User: The target is a PASTA domain-containing protein from Eubacteriales.

Target sequence: MVNMPNVLGMRLEDALAECRAQGVEPEIVMTLPPKGREQGTIRVIRAKEGVLTVSRFEDELSPVVQ

Starting antibody Fv, numbered sequentially along each chain: VH: QVQLVQSGAEVRKPGASVKVSCKASGDNFMLKTHSWVRQAPGQGLEWMGGILPILGTANYAQAFQGRVTITANESTSTAYMELSSLRSEDTAIYYCARGLTPSYSNLYWGAGTLVTVSS VL: DIQMTQSPSTLSASIGDRVTITCRASEGIKRFLAWYQQKPGKAPKLLIYKANDLQSGAPSRFSGSGSGTDFTLTISSLQPDDFATYYCQQHASSLLTFGGGTKLEIK

Here is the predicted structure of the unmutated complex.
Amino acid sequence: MVNMPNVLGMRLEDALAECRAQGVEPEIVMTLPPKGREQGTIRVIRAKEGVLTVSRFEDELSPVVQ
Amino acid sequence: QVQLVQSGAEVRKPGASVKVSCKASGDNFMLKTHSWVRQAPGQGLEWMGGILPILGTANYAQAFQGRVTITANESTSTAYMELSSLRSEDTAIYYCARGLTPSYSNLYWGAGTLVTVSS
Amino acid sequence: DIQMTQSPSTLSASIGDRVTITCRASEGIKRFLAWYQQKPGKAPKLLIYKANDLQSGAPSRFSGSGSGTDFTLTISSLQPDDFATYYCQQHASSLLTFGGGTKLEIK
């Protein structure tokens, strides 16, 4: 089985970049259907055995006020 | 298992745009990388760009930056490549390809779409 | 963009020969290298990924080796079906690049 880097909680794009840096090419599995959910960030919720399990989350960050 | 069906041959004049489609059959369209690769007559393979549809953003080779747009439509499982400001040297066969995993090793290839740019 | 230099550009060989094709990356790509075979009028076909993993259905006479910047495709005993053009491709970055190709011809 493939050793996974510590990417839990990362945005999917960043997790893929880290996996590439560590020589890992993971599969991706999504825990929720993407239909009807077009907002929010895809984040890693599990990284084991060569598989990144991901889900979409709403971003609740303070906006930058100009 | 996965089949990639490309749109038909196109003829364009210099300065025009062309949009080629690639309909994927099978599962996992959103979770696999889709690439566009062209081959001019008698020349080698040239990667143009690719998209991982779940991320919604495309990456483009430097040579095509500003002229190529790659998009994906989830509901139809179709990837698109649009090339603008066409020149005669853009005459080529345009292939779509899909990765072995969500990585970039292209296991499945379409049959290619001939795009001819002539006056 | 990572540049891929493939050599030789043309290779003449006889059936039964051991054939070696090389590919060099302009920077380290670990083992993120694929090899493709293309015959005239056909789409490319994946032979090897991750530098040395043989794709299902590819003949066992094909092997890949290397890591970092220097990679090799070897055909242990050339068969008639192997006369084609071969391309390497790095998949270490989101900006993929192909080598220039090696046309393998009958001597």

Expert: All structures and binding effects here are computed estimates that only experiments could confirm.

User: Will the target be bound less tightly after VH I54->L + VH L55->S?

Expert: Yes, less tightly, by prediction. In the starting CDR-H2, VH I54 rests against target M30 and I42, and VH L55 against target L12 and E13. The mutant cannot be placed reliably, so its contacts are unknown. Small, polar serine may give up useful hydrophobic packing, though the substitutions are not tested separately. The starting design remains the current lead.

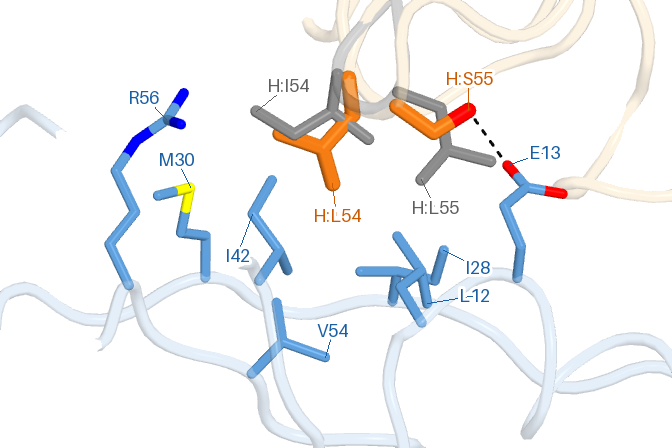
VH I54->L + VH L55->S near target L12, E13, M30 and I42, with old side chains gray, new ones orange and target residues blue. These views use one predicted model apiece and draw its polar contacts as dashes; some don't hold up in repeat predictions, and the text doesn't count them.

User: Is complex formation with the target favoured or disfavoured by VL K30->M + VL S94->T?

Expert: Favoured, in the model. In CDR-L1, VL K30 hydrogen-bonds to the backbone of target A21, whereas methionine lies against target G23. In CDR-L3, VL position 94 only grazes target R20 with either residue. Elsewhere, VH K32 loses its salt bridge to target E27. A flexible nonpolar side chain may suit the exposed backbone at a glycine, but neither substitution can take sole credit. Both enter the current lead.

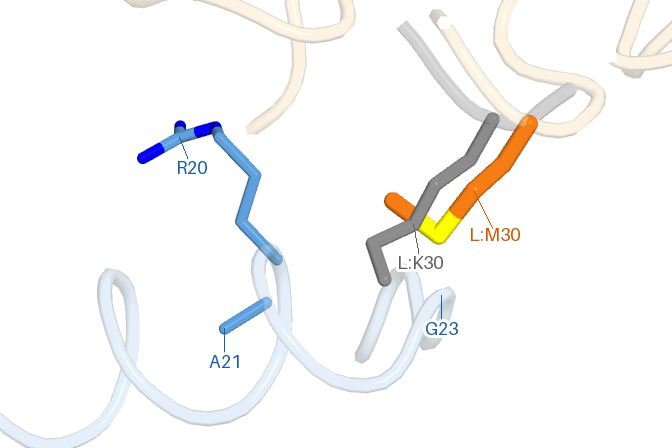
VL K30->M beside target R20, A21 and G23.

User: Does VH T101->P make this antibody a better binder?

Expert: No, it is predicted to be a far worse one. VH T101 in CDR-H3 only brushes target E25 and P26, and the mutant has no dependable pose. With so little contact to lose, the cause may be loop shape: proline restricts the backbone, perhaps unsuitably with these neighbouring residues. The current lead stays.

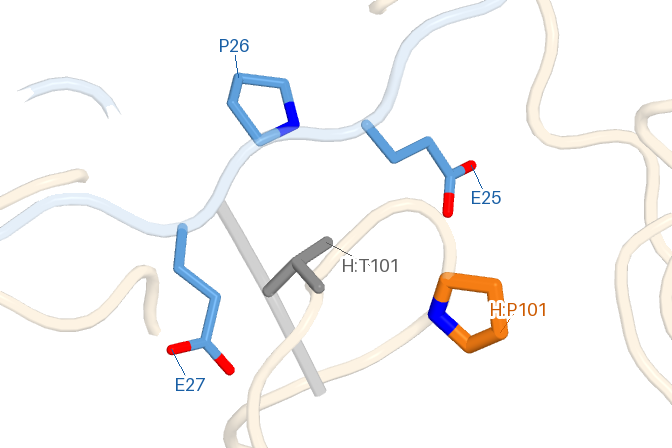
VH T101->P laid onto the earlier design's pose, near target E25, P26 and E27.

User: Will the target be bound less tightly after VH I54->V + VH L55->I + VH S103->K + VL M30->Y?

Expert: Yes, weaker binding is expected, so none is kept. The current lead uses VH I54 and L55 against target M30, I42, L12 and E13, VH S103 against target E25, and VL M30 against target G23. No trustworthy arrangement emerges for the mutant. CDR-H2 stays hydrophobic but changes shape, while the other sites gain bulk, and any of these could spoil the fit.

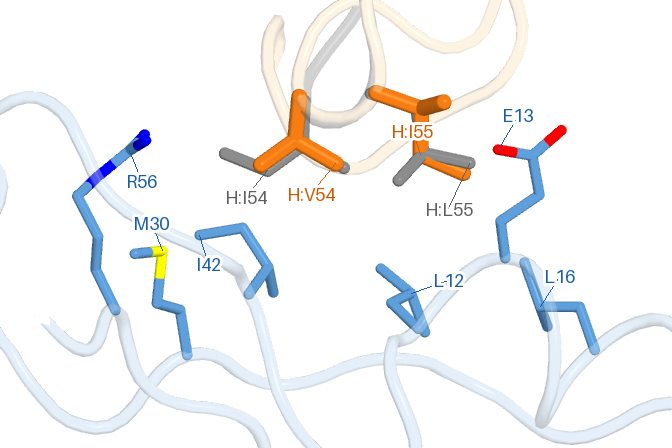
VH I54->V + VH L55->I near target L12, E13, M30 and I42.

User: Is complex formation favoured or disfavoured by VH L31->A + VH L55->F + VH T101->D + VH S103->N?

Expert: Strongly disfavoured, by prediction. VH L31 in CDR-H1 lies along target I28, V29 and M30, VH L55 meets target L12 and E13, and VH T101 and S103 sit by target E25. The new contacts cannot be assigned. Alanine may cover the target strand poorly, and aspartate may be repelled by the glutamate, but the cause is not isolated. The current lead is unchanged.

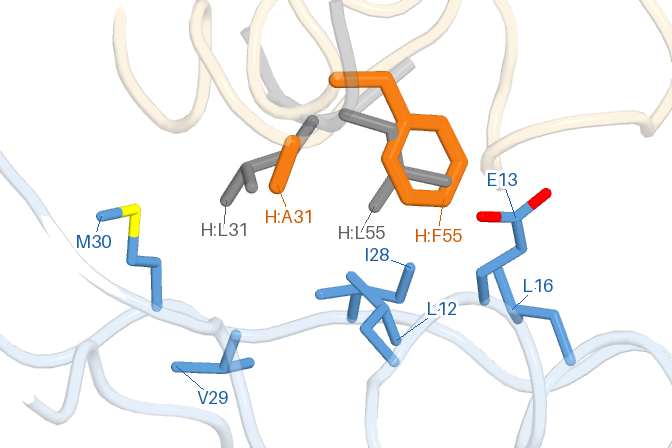
VH L55->F + VH L31->A near target L12, E13, I28, V29 and M30.

User: Does VH K32->H + VH T101->I make this a better binder?

Expert: No, a worse one in the model, and both are dropped. In the current lead, VH K32 in CDR-H1 just reaches target E27, and VH T101 skims target E25 and P26. The mutant's placement is uncertain. Histidine is shorter than lysine and mostly uncharged, so it may suit the glutamate less, though such faint contacts explain little.

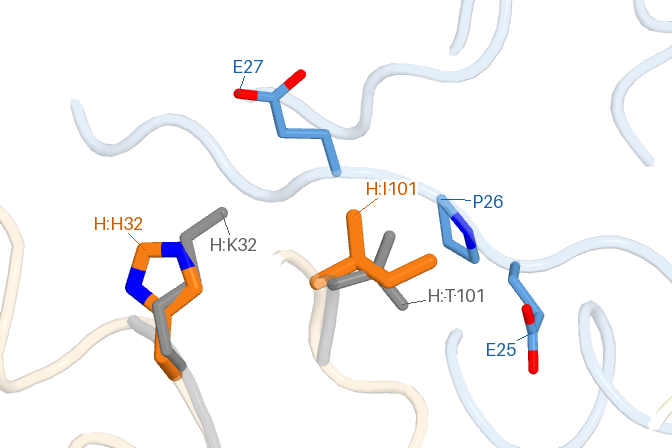
VH T101->I + VH K32->H near target E25, P26 and E27.

User: Will the target be bound less tightly after VH K32->R?

Expert: No, about equally tightly, by prediction. Arginine turns lysine's marginal contact with target E27 into a salt bridge, but VH P102 loses its packing against target P26. The gain and loss may offset each other. The current lead keeps lysine.

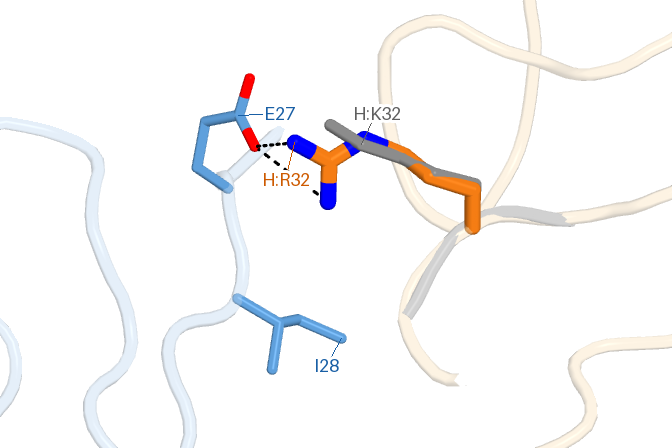
VH K32->R beside target E27 and I28.

User: Is complex formation favoured or disfavoured by VH L55->D + VL A92->Q?

Expert: It is computed to be strongly disfavoured. VH L55 leans on target L12 and E13 in a helix, while VL A92 in CDR-L3 hardly meets target R20. The mutant has no reliable pose. Aspartate would remove hydrophobic surface and bring negative charge near target E13, a plausible cause, though glutamine could contribute. Neither is retained.

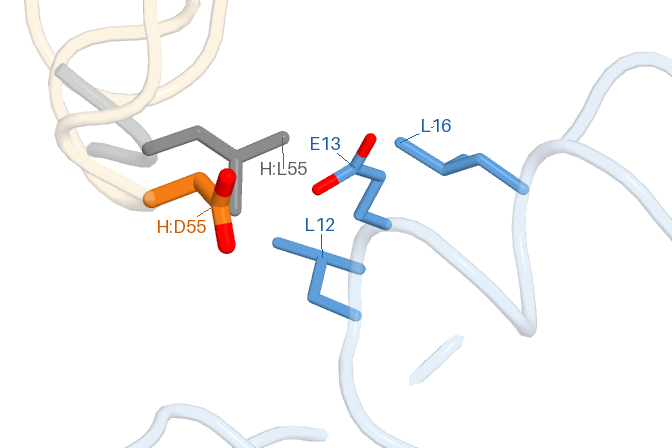
VH L55->D near target L12, E13 and L16.

User: Does VH L31->R make this a better binder?

Expert: No, a much worse one, by prediction. Leucine covers target I28, V29 and M30, and with arginine the complex cannot be modelled confidently. This lone substitution suggests that the hydrophobic strand accommodates a long, charged side chain poorly. Leucine stays.

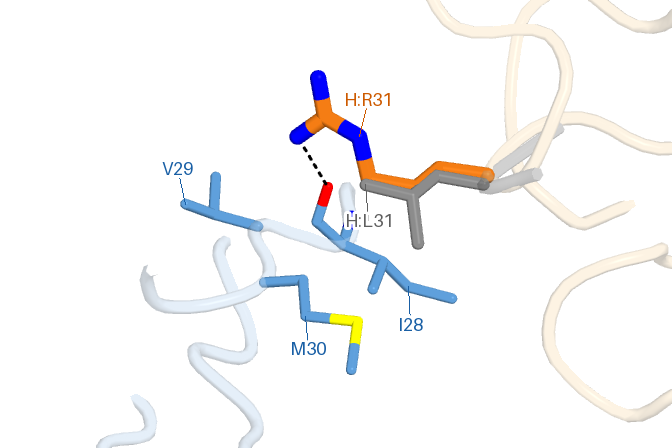
VH L31->R beside target I28, V29 and M30.

User: Will the target be bound less tightly after VH S103->G?

Expert: No, modelled binding is about the same. Serine in CDR-H3 sits against target E25, whereas glycine scarcely reaches it, and VH P102 no longer packs against target P26. The serine side chain appears dispensable, but the current lead keeps it.

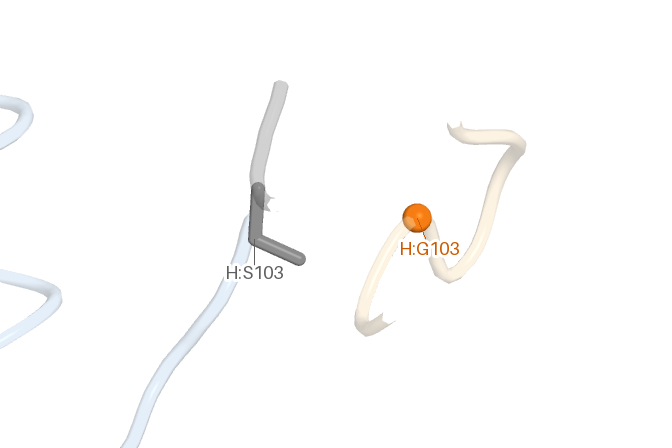
VH S103->G with the old binder laid onto the new pose and no target residue close enough to draw.

User: Is complex formation favoured or disfavoured by VH S103->T?

Expert: Neither; predicted formation is essentially unaffected. Threonine trades serine's packing against target E25 for glancing contacts with target R20, E25 and P26, and VH K32 regains its salt bridge to target E27. Another small residue seems tolerated here, and the current lead stands.

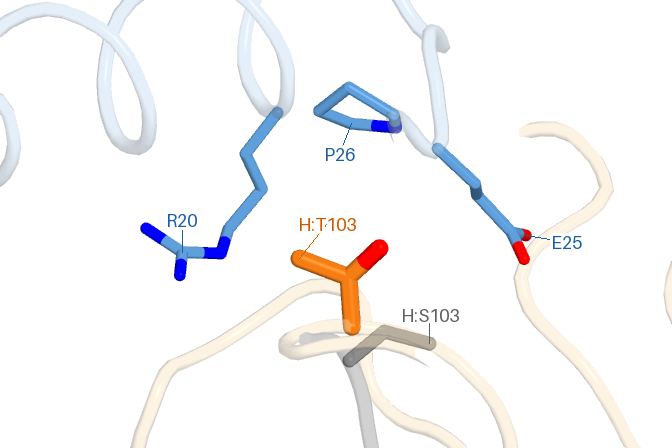
VH S103->T near target R20, E25 and P26.

User: Does VH L31->V + VH I54->L + VL H91->K + VL A92->S make this a better binder?

Expert: No, it is predicted to be little different. VH V31 holds target I28 but gives up target V29 and M30, while VH L54 preserves the packing against target M30 and I42. In CDR-L3, VL K91 replaces histidine's hydrogen bond to target E25 with a salt bridge, and its backbone bonds to target R20. VL position 92 still only grazes that arginine.

VL F32 also gains contact with target V24, and the VL S93 backbone bonds to target R20. These gains may balance the reduced strand coverage, and nothing is carried forward. Since VH L54 is tolerated here, serine becomes the likelier culprit in VH I54->L + VH L55->S.

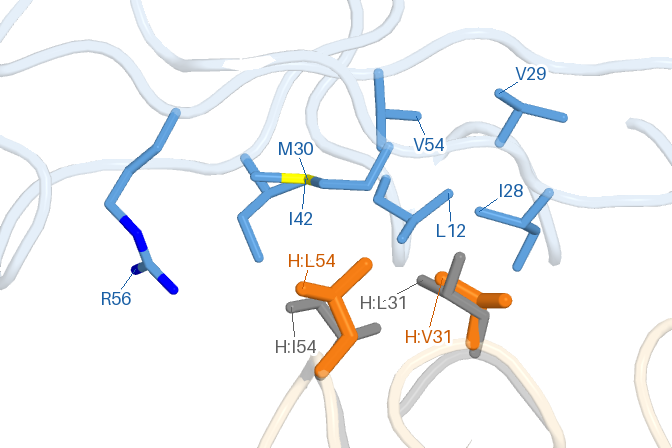
VH I54->L + VH L31->V near target I28, V29, M30 and I42.

User: Will the target be bound less tightly after VH P102->W + VH S105->K + VL M30->S + VL K50->N?

Expert: Yes, less tightly in the model, and the pose shifts. VH P102 rests on target P26, E27 and I28; tryptophan instead meets target R20, V24 and E25, hydrogen-bonding to the valine's backbone. VH position 105 moves its faint contact from target E25 to E27. VL position 30 lets go of target G23, and VL position 50, in CDR-L2, of target E25.

VH K32 gains a salt bridge to target E27 and VL T94 packs against target R20. However, VL F32 loses its packing with target R20 and E25, and VL H91 its hydrogen bond to target E25. The loosened VL hold on that glutamate may outweigh the gains. The current lead remains.

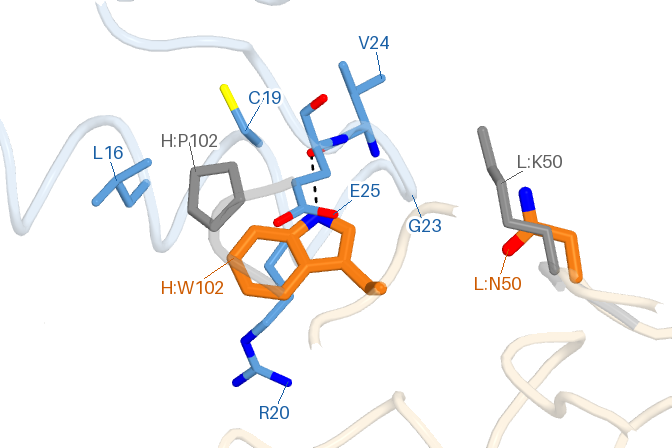
VH P102->W + VL K50->N near target R20, G23, V24 and E25, with the old binder laid onto the new pose.

User: Is complex formation favoured or disfavoured by VL A92->K?

Expert: Favoured, by prediction. Lysine, like alanine, only brushes target R20, so its direct contacts do not explain the gain. Elsewhere, VH K32 recovers its salt bridge to target E27, and VH S103 stops packing against target E25. Added positive charge might complement these acidic residues at a distance. VL K92 joins the current lead.

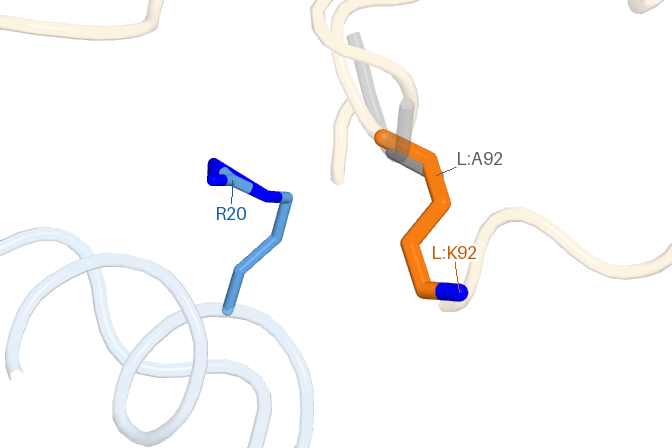
VL A92->K beside target R20.

User: Does VH K32->R + VH G99->N + VH T101->P + VH P102->N make this a better binder?

Expert: Yes, it is predicted to. VH R32 keeps the salt bridge to target E27 and adds a hydrogen bond to the backbone of target I28. VH position 99 has no steady contact before or after. VH P101 settles against target E27, which threonine only skims, while VH N102 gives up proline's packing along target P26, E27 and I28 and just reaches target E25.

Target R20 gains packing from VH Y104 and hydrogen bonds from the backbones of VL K92 and S93, but loses VL F32. VH S103 loses a hydrogen bond to target E25. Alone in an earlier lead, VH T101->P is very damaging and VH K32->R is neutral, so context matters: moving the proline may shape CDR-H3 better than having two in a row. All four substitutions enter the current lead.

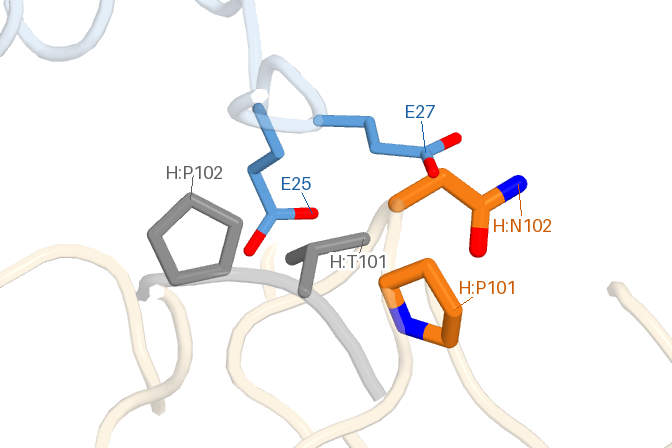
VH P102->N + VH T101->P near target E25 and E27, with the old binder laid onto the new pose.

User: Will the target be bound less tightly after VH S103->Y?

Expert: Yes, weaker binding is expected. Serine lightly touches target E25, while tyrosine finds no lasting contact. VL F32 regains target R20, but the VH Y104 backbone loses its hydrogen bond to target E25. The bulky ring may displace the loop, and serine is kept.

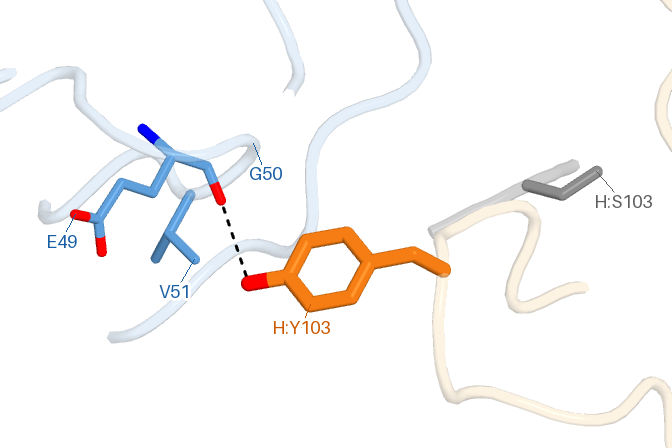
VH S103->Y with target E49, G50 and V51, the old binder laid onto the new pose.

User: Which design comes out best, and what does this target want from a binder?

Expert: The best carries VH K32->R + VH G99->N + VH T101->P + VH P102->N + VL K30->M + VL A92->K + VL S94->T. It is predicted to bind far better than the start, with moderate confidence in the modelled interface.

Its sequence: VH: QVQLVQSGAEVRKPGASVKVSCKASGDNFMLRTHSWVRQAPGQGLEWMGGILPILGTANYAQAFQGRVTITANESTSTAYMELSSLRSEDTAIYYCARNLPNSYSNLYWGAGTLVTVSS VL: DIQMTQSPSTLSASIGDRVTITCRASEGIMRFLAWYQQKPGKAPKLLIYKANDLQSGAPSRFSGSGSGTDFTLTISSLQPDDFATYYCQQHKSTLLTFGGGTKLEIK

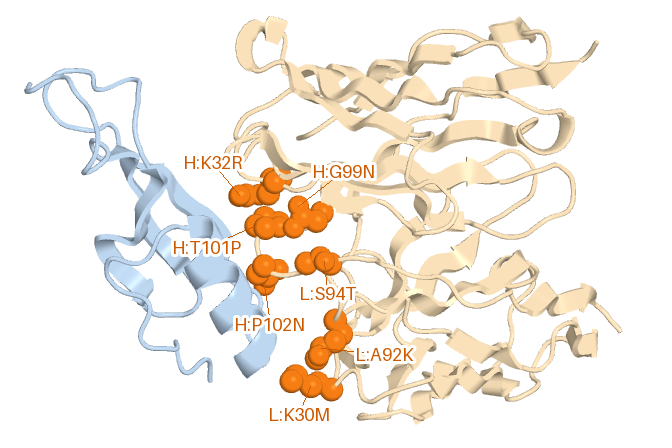
The whole final complex, with the target pale blue, the binder pale orange and side chains that differ from the start as orange spheres.

The predictions favour aliphatic side chains at VH 31, 54 and 55, covering the target's I28 to M30 strand, I42, and helix residues L12 and E13. They favour positive or hydrogen-bonding partners for the target's glutamates: VH R32 for E27, and VL K50, VL H91 and the VH Y104 backbone for E25. VL M30 and aromatic VL F32 cover target G23, while target R20 is held by VH Y104, VL T94 and the CDR-L3 backbone. Lysine is preferred to alanine at VL 92, and small residues suit VH 103.

They argue against arginine at VH 31, tyrosine at VH 103, and proline at VH 101 while VH P102 remains. Less certainly, since the evidence comes from combined substitutions, they discourage polar or acidic residues at VH 55 and changes that strip the VL contacts from target E25.